The binder covered a patch of an ABM domain-containing protein from Cutaneotrichosporon where a charged helix ends, turns through a proline-bearing loop and runs into a strand, with a second helix alongside. Structures and effects on binding were all computed predictions, and none was measured.

The target sequence: MSFYVIASMRAVSAQAADELAVLFTACREHAEKHEPGTLQYQPVRDMQDPLKFKVFEQYAGPEAVAAHTKTDVYRALGRAGKTLFEGGSKGITIERFQAVDAKGKL

The starting nanobody: QVQLQESGGGLVQAGGSLRLSCAASGYTDSIRTMGWYRQAPGKEREFVAAINRDGSTLYADSVKGRFTISRDNAKNTVYLQMNSLKPEDTAVYYCAAREGINRGLSYWGQGTQVTVSS

Here is the predicted structure of the unmutated complex.
């Protein structure tokens, strides 16, 4: 079954947040056009702290995640995050989820 | 809206082949992705294969090299060629279609039974 990812990070500045928004948008556009296994990709900002981002993601399976992470746009985001995220590469939190199972109810 | 109709399921001996088809009808201009999922009794539905409008594909590791997905955009039809079938491939196979990332509805066919006997 599909699974969900929430990525969380905070930009080091307002300028970094603007740069990250462009990079997140590029990832979303690539997923839309070229990634059949990426089902959702929604970057968001916190309504009270505009430097805080989350990305809500859904994938068809682990193969879809692997395909997503090999893309040029994903790798560009990773490189930029080294300077744009608070804490660099260590400042990102990645949480993985599966759908809540109501004992075979679909 | 969009309706999906699968065909091509059946009973086959291990090592055999089947070809599944799924035709989409209705308002199909918005369909970005078509693909196949499967569900064996007592198990969760799992991803099998998908293809985007641009021809990009993705396969589950368990079927890679044995199954081939293809798409005829003019007919709004997706095909799953299943070769070297194993008893573990026994499941109901569902066609799925999605309009777009984050905004698209998922459409599902009724499913077609594939049974692989040893």

Numbering runs sequentially along each chain, not by an antibody scheme, and residues belong to the binder unless marked as the target's. At the start, CDR1 and CDR2 gathered around target E32 to P36, CDR3 reached target L39 to Q42, and the framework met target M1, A60 and E63. Each variant was compared with the reference, the best design up to that point.

The first variant combined N52E, Y59I and I101L. N52 had hydrogen-bonded to the target K33 backbone, Y59 had grazed target E63, and I101 had lain against target A31, E32, Q40 and Y41. The set was expected to hurt and was dropped. E52 spread along target K33 to P36 without that bond, L101 also reached target R28, T38 and L39, and R103 lost its salt bridge to target E32. Broader contact apparently did not repay the lost polar interactions.

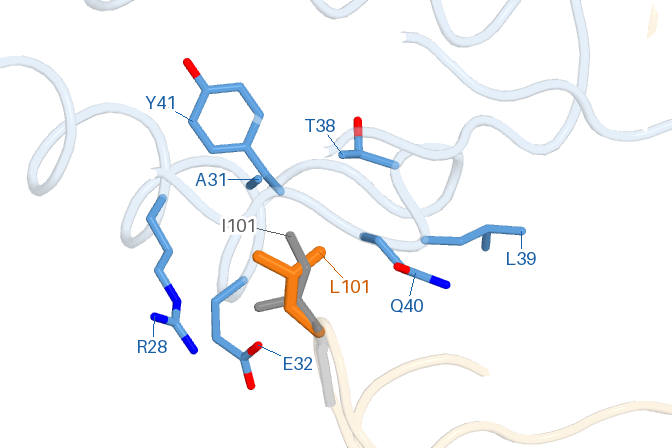
I101L beside target R28, E32 and T38 to Y41, with the old side chain gray, the new one orange and target residues blue. Each close-up shows one of several predicted models, with close polar atoms joined by dashes; the description keeps to bonds found in a majority of the models.

T33S removed a methyl group from a CDR1 residue resting on target P36. This swap was expected to help, and it entered the reference. S33 still met the proline, while neighboring R32 traded a hydrogen bond to the target E32 backbone for one to the target E35 backbone. The smaller side chain may have let CDR1 settle better against the loop.

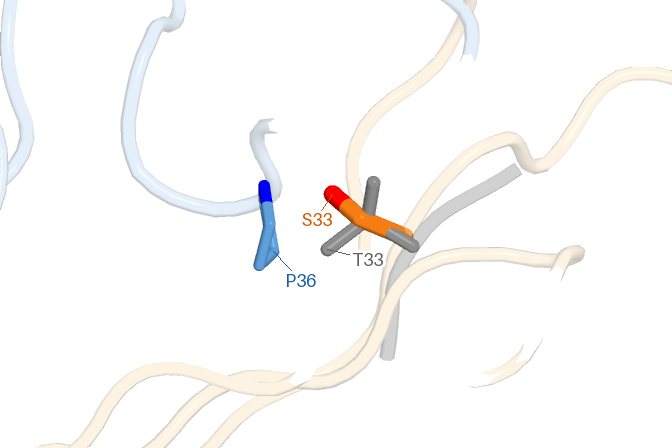
T33S beside target P36.

S56G and Y59H changed CDR2, where S56 had leaned on target H34 and Y59 had only brushed target E63. Together they were expected to hurt. G56 kept just a faint contact with target P36, H59 stayed peripheral, and R32 lost its bonds to the backbone of target A31 and E35. Either swap could have been responsible.

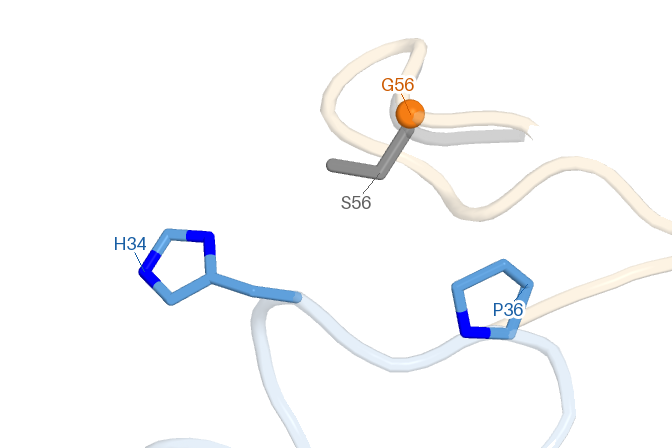
S56G with target H34 and P36.

In CDR3, R98S shortened an arginine that lay against target L39. It was expected to make little difference, so the reference kept R98. S98 had no lasting contact, but L105 moved onto target L39, which may have compensated.

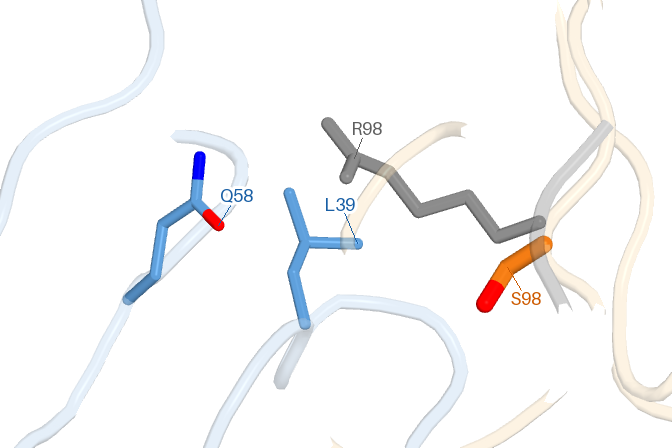
R98S with target L39 and Q58.

A50V enlarged a CDR2 alanine sitting against target P36. The swap was expected to hurt badly, and the binder could no longer be placed reliably. With no new contacts to inspect, crowding of the proline by the branched valine was only a plausible explanation.

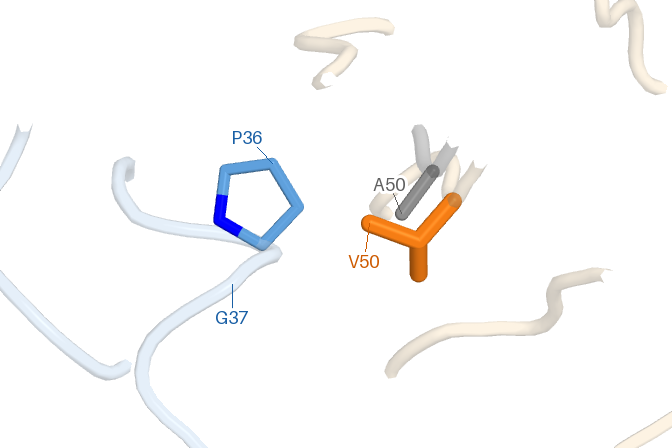
A50V beside target P36 and G37.

S56G then appeared alone, again removing the side chain that touched target H34. It was expected to hurt. G56 merely skimmed target P36, and R32 lost the same contacts as in the earlier pair, so Y59H was not needed for that damage. Serine probably helped steady CDR2 against the helix end.

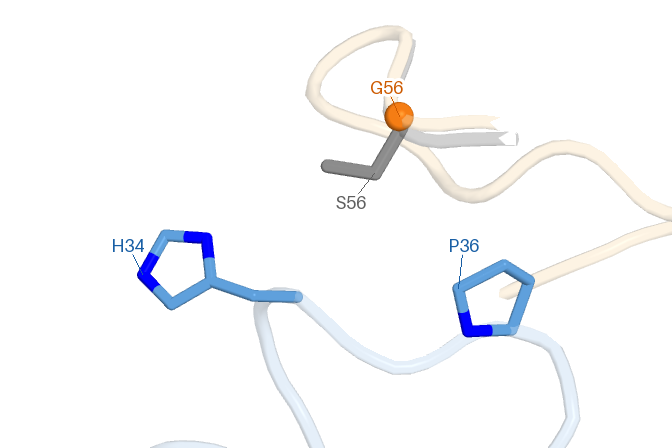
S56G near target H34 and P36.

N52A and I101H came together. N52 had bonded to the backbone of target E32 and K33, while I101 had nestled between the target's helix and strand. The pair was expected to help, and both swaps were carried forward. A52 kept only the contact with target P36, and H101 lightly touched target R28 and E32. Although R32 lost backbone bonds, R98 gained one to target E32, G104 paired backbone to backbone with target L39, and L105 covered that leucine. The gain seemed to come from a reseated CDR3, though neither swap was isolated.

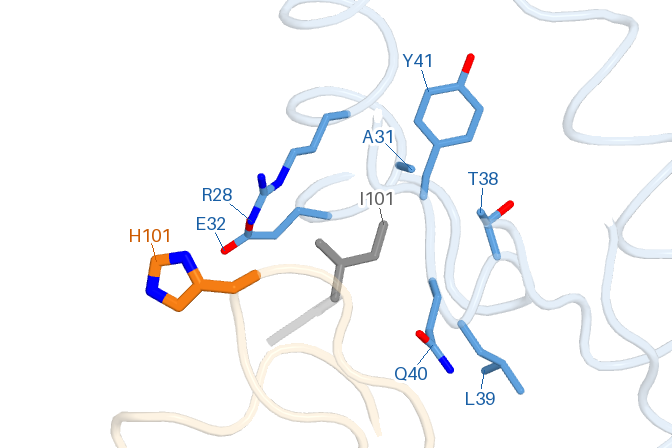
I101H among target R28, A31, E32 and T38 to Y41.

R103W put a large aromatic ring where arginine had scarcely reached target L39 and Q40. It was expected to hurt. W103 rested on target Q40 and R32 gained backbone bonds, but the newly acquired contacts of R98, G104 and L105 disappeared. In this loop, fitting the ring apparently pulled its neighbors out of place.

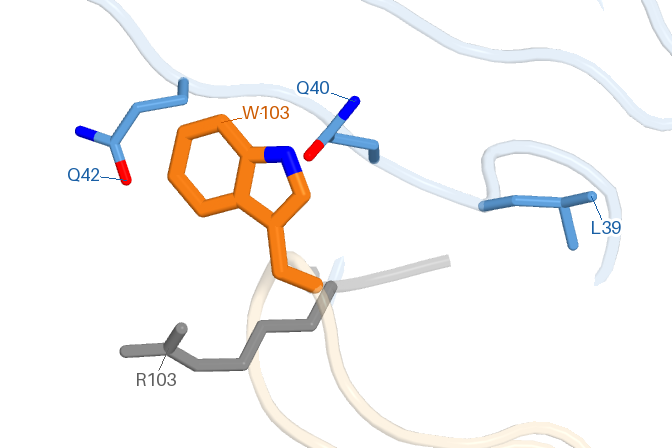
R103W with target L39, Q40 and Q42.

S33V, I51W and D54F all added bulk near the target loop. S33 had sat on target P36, I51 had grazed it, and D54 had hydrogen-bonded to target H34. The combination was expected to hurt severely, and no dependable binding arrangement emerged. Crowding and loss of the aspartate's bond were both possible causes.

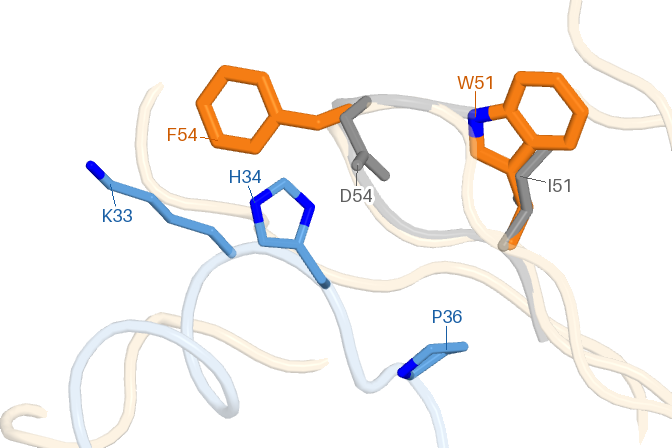
D54F and I51W near target K33, H34 and P36.

R103W returned with G104A, altering both the arginine that skirted target L39 and Q40 and the glycine bonded to the target L39 backbone. This variant was expected to hurt. W103 lay across target Q40, Q42 and F56, but A104 had no stable contact, L105 left target L39, and R98 lost its bond to target E32. The ring's wider footprint evidently could not cover those losses.

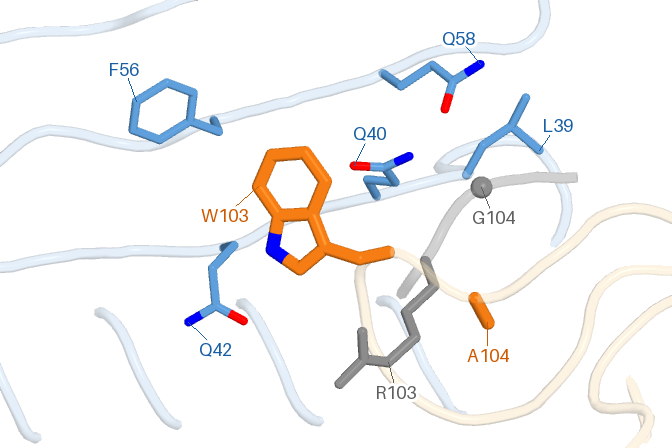
R103W and G104A with target L39, Q40, Q42 and F56.

D54I and G104I replaced residues that hydrogen-bonded to target H34 and L39, respectively. They were expected to hurt greatly. I54 touched target K33 and H34 but could not make the side-chain bond, and I104 only brushed target Q40. New bonds from S56 and R98 to the target backbone seemed a poor substitute for the originals.

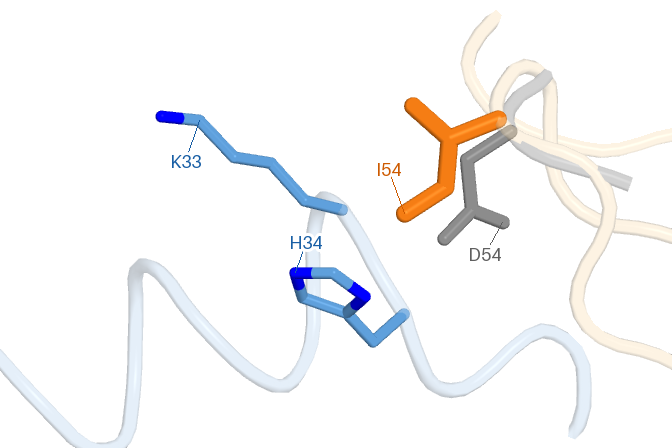
D54I beside target K33 and H34.

A52N restored asparagine where alanine had met target P36, and N102S shortened a residue lying on target Q40. The two were expected to hurt. N52 regained its bonds to the backbone of target E32 and K33, while S102 hardly reached target R28. Meanwhile S33 left the proline, and R98 and G104 lost their bonds to the target backbone, suggesting that the asparagine's bonds competed with the favored seating of CDR3.

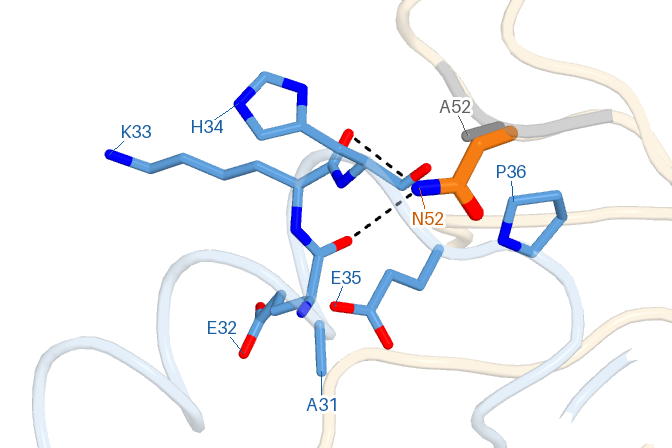
A52N alongside target A31 to P36.

A52V and N102L placed branched hydrophobic side chains at the same positions, previously against target P36 and Q40. Here the change was expected to hurt sharply, leaving the binder's position uncertain. Valine may have crowded the proline, but its effect could not be separated from the leucine's.

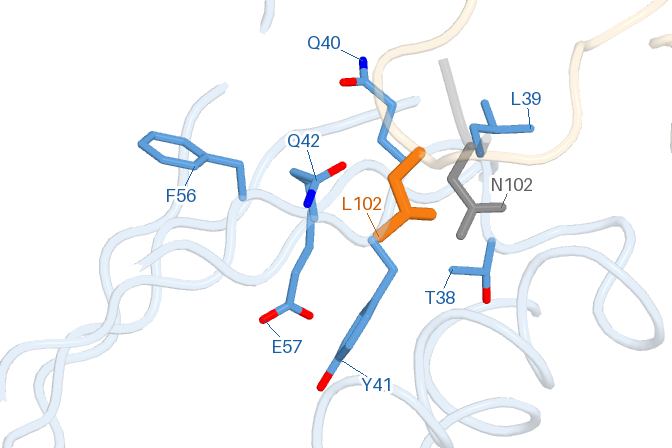
N102L near target T38 to Q42 and F56, with the variant laid onto the reference's pose.

N102L was next paired with H101K. H101 had lightly touched target R28 and E32, and N102 had rested on target Q40. The pair was expected to hurt considerably. K101 only grazed target E32 despite their opposite charges, while L102 made a backbone hydrogen bond to target Q40 and touched target Q42. These contacts did not explain so large a setback.

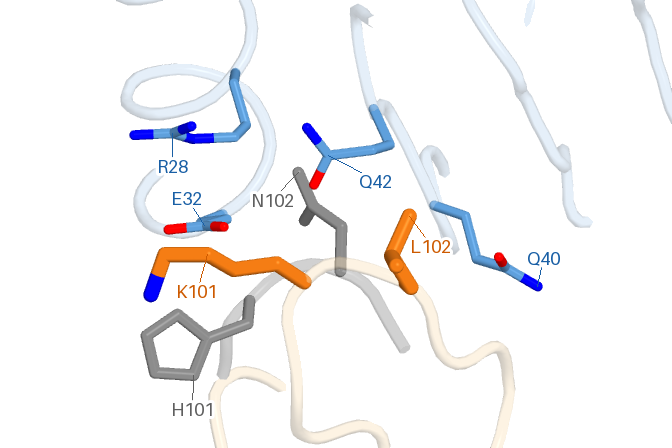
N102L and H101K with target R28, E32, Q40 and Q42, the old binder laid onto the new pose.

G104A by itself added just a methyl group to the residue paired with the target L39 backbone. That was expected to hurt badly. A104 held no consistent contact, R98 lost its bond to target E32, and L105 came off target L39. Glycine probably permitted a backbone shape or close approach that alanine could not.

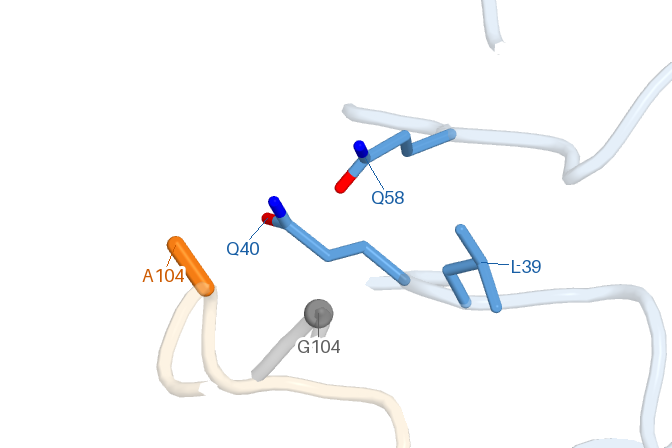
G104A with target L39, Q40 and Q58.

L105Y exchanged the leucine covering target L39 for a larger aromatic residue. The swap was expected to hurt. Y105 still touched target L39, but G104 lost its backbone pairing and W108 parted from target L106. The ring may have held the loop away from the strand.

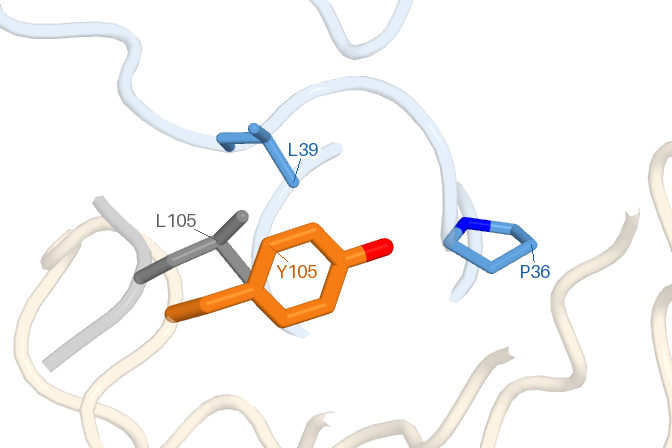
L105Y beside target P36 and L39.

G104D introduced a charge at the glycine bonded to target L39. It was expected to hurt, though less than alanine alone. D104 barely reached target Q58, and the backbone pairing vanished, as with every replacement of this glycine. A new hydrogen bond from H101 to target E32 may have softened the loss.

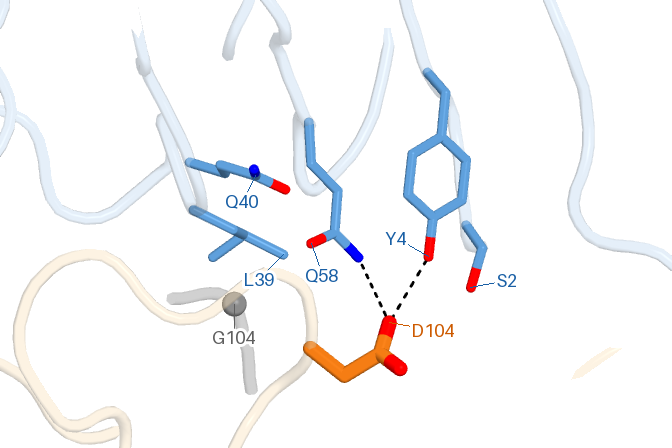
G104D among target S2, Y4, L39, Q40 and Q58.

L58T, G100P and L105W spanned CDR2 and CDR3. L58 had lain on target E63 and A64, G100 had skimmed target E32, and L105 had covered target L39. Collectively they were expected to hurt severely, and no trustworthy complex was obtained. Lost helix contact, a stiffened loop or excess bulk could each have contributed.

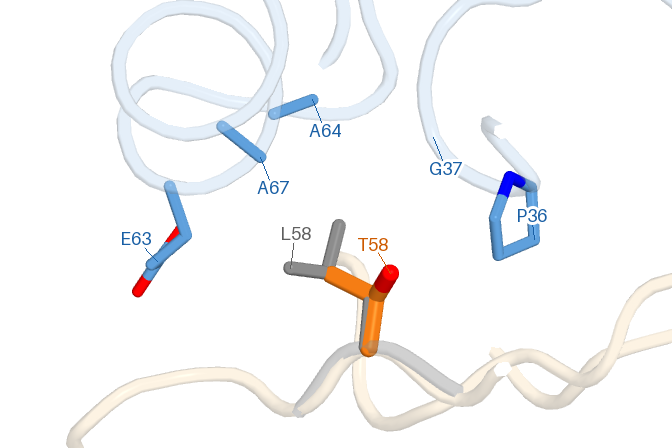
L58T near target P36, E63, A64 and A67, with the variant laid onto the reference's pose.

R98L, N102G and R103W reworked CDR3. R98 had bonded to the target E32 backbone and touched target L39, N102 had rested on target Q40, and R103 had made only glancing contact with the strand. This combination was expected to help and became the reference. L98 lay against target L39, the G102 backbone bonded to target E32 and the target Y41 backbone, and W103 covered target Q40, Q42 and F56. Since tryptophan had been unfavorable alone, its companions mattered. Glycine may have let the loop seat the ring while bonding to the strand, but no variant isolated that role.

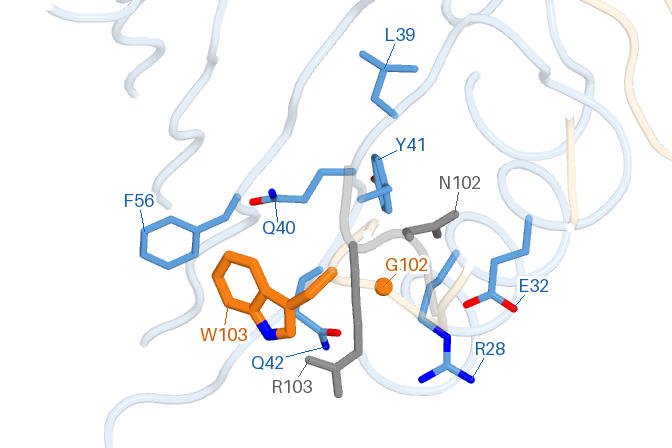
N102G and R103W with target E32, L39 to Q42 and F56.

That variant was the best overall, carrying T33S, N52A, R98L, I101H, N102G and R103W. Together these swaps were expected to help greatly relative to the start, although the modelled interface was only moderately certain.

The final sequence: QVQLQESGGGLVQAGGSLRLSCAASGYTDSIRSMGWYRQAPGKEREFVAAIARDGSTLYADSVKGRFTISRDNAKNTVYLQMNSLKPEDTAVYYCAALEGHGWGLSYWGQGTQVTVSS

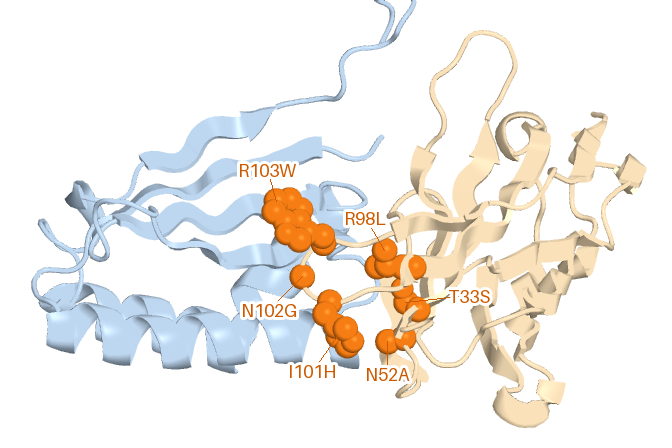
The whole final complex, with the target pale blue, the binder pale orange and side chains that differ from the start as orange spheres.

Around target P36, the predictions favored small side chains: serine at binder position 33 and alanine at 50 and 52. Every variant with valine at one of these positions fared much worse, though only A50V was tested alone. Target H34 was best served by short polar neighbors, with D54 supplying a hydrogen bond and S56 left in place.

Along the target strand, the predictions favored a CDR3 that bonded through its backbone, with glycine at 102 and 104, leucine at 98 against target L39, and tryptophan at 103 over target Q40, Q42 and F56. The tryptophan paid off only alongside L98 and G102. Target E32 was held by R32, H101 and the G102 backbone, and the starting salt bridge from R103 appeared dispensable. L58 and D61 on the second target helix, F47 on target A60, and E44 and R45 at target M1 completed the interface, but none was varied alone. The changes to avoid were added bulk around the target proline, any side chain at binder position 104 and an aromatic ring at 105, along with hydrophobic replacements at 54 or 102, for which the evidence came only from combined swaps.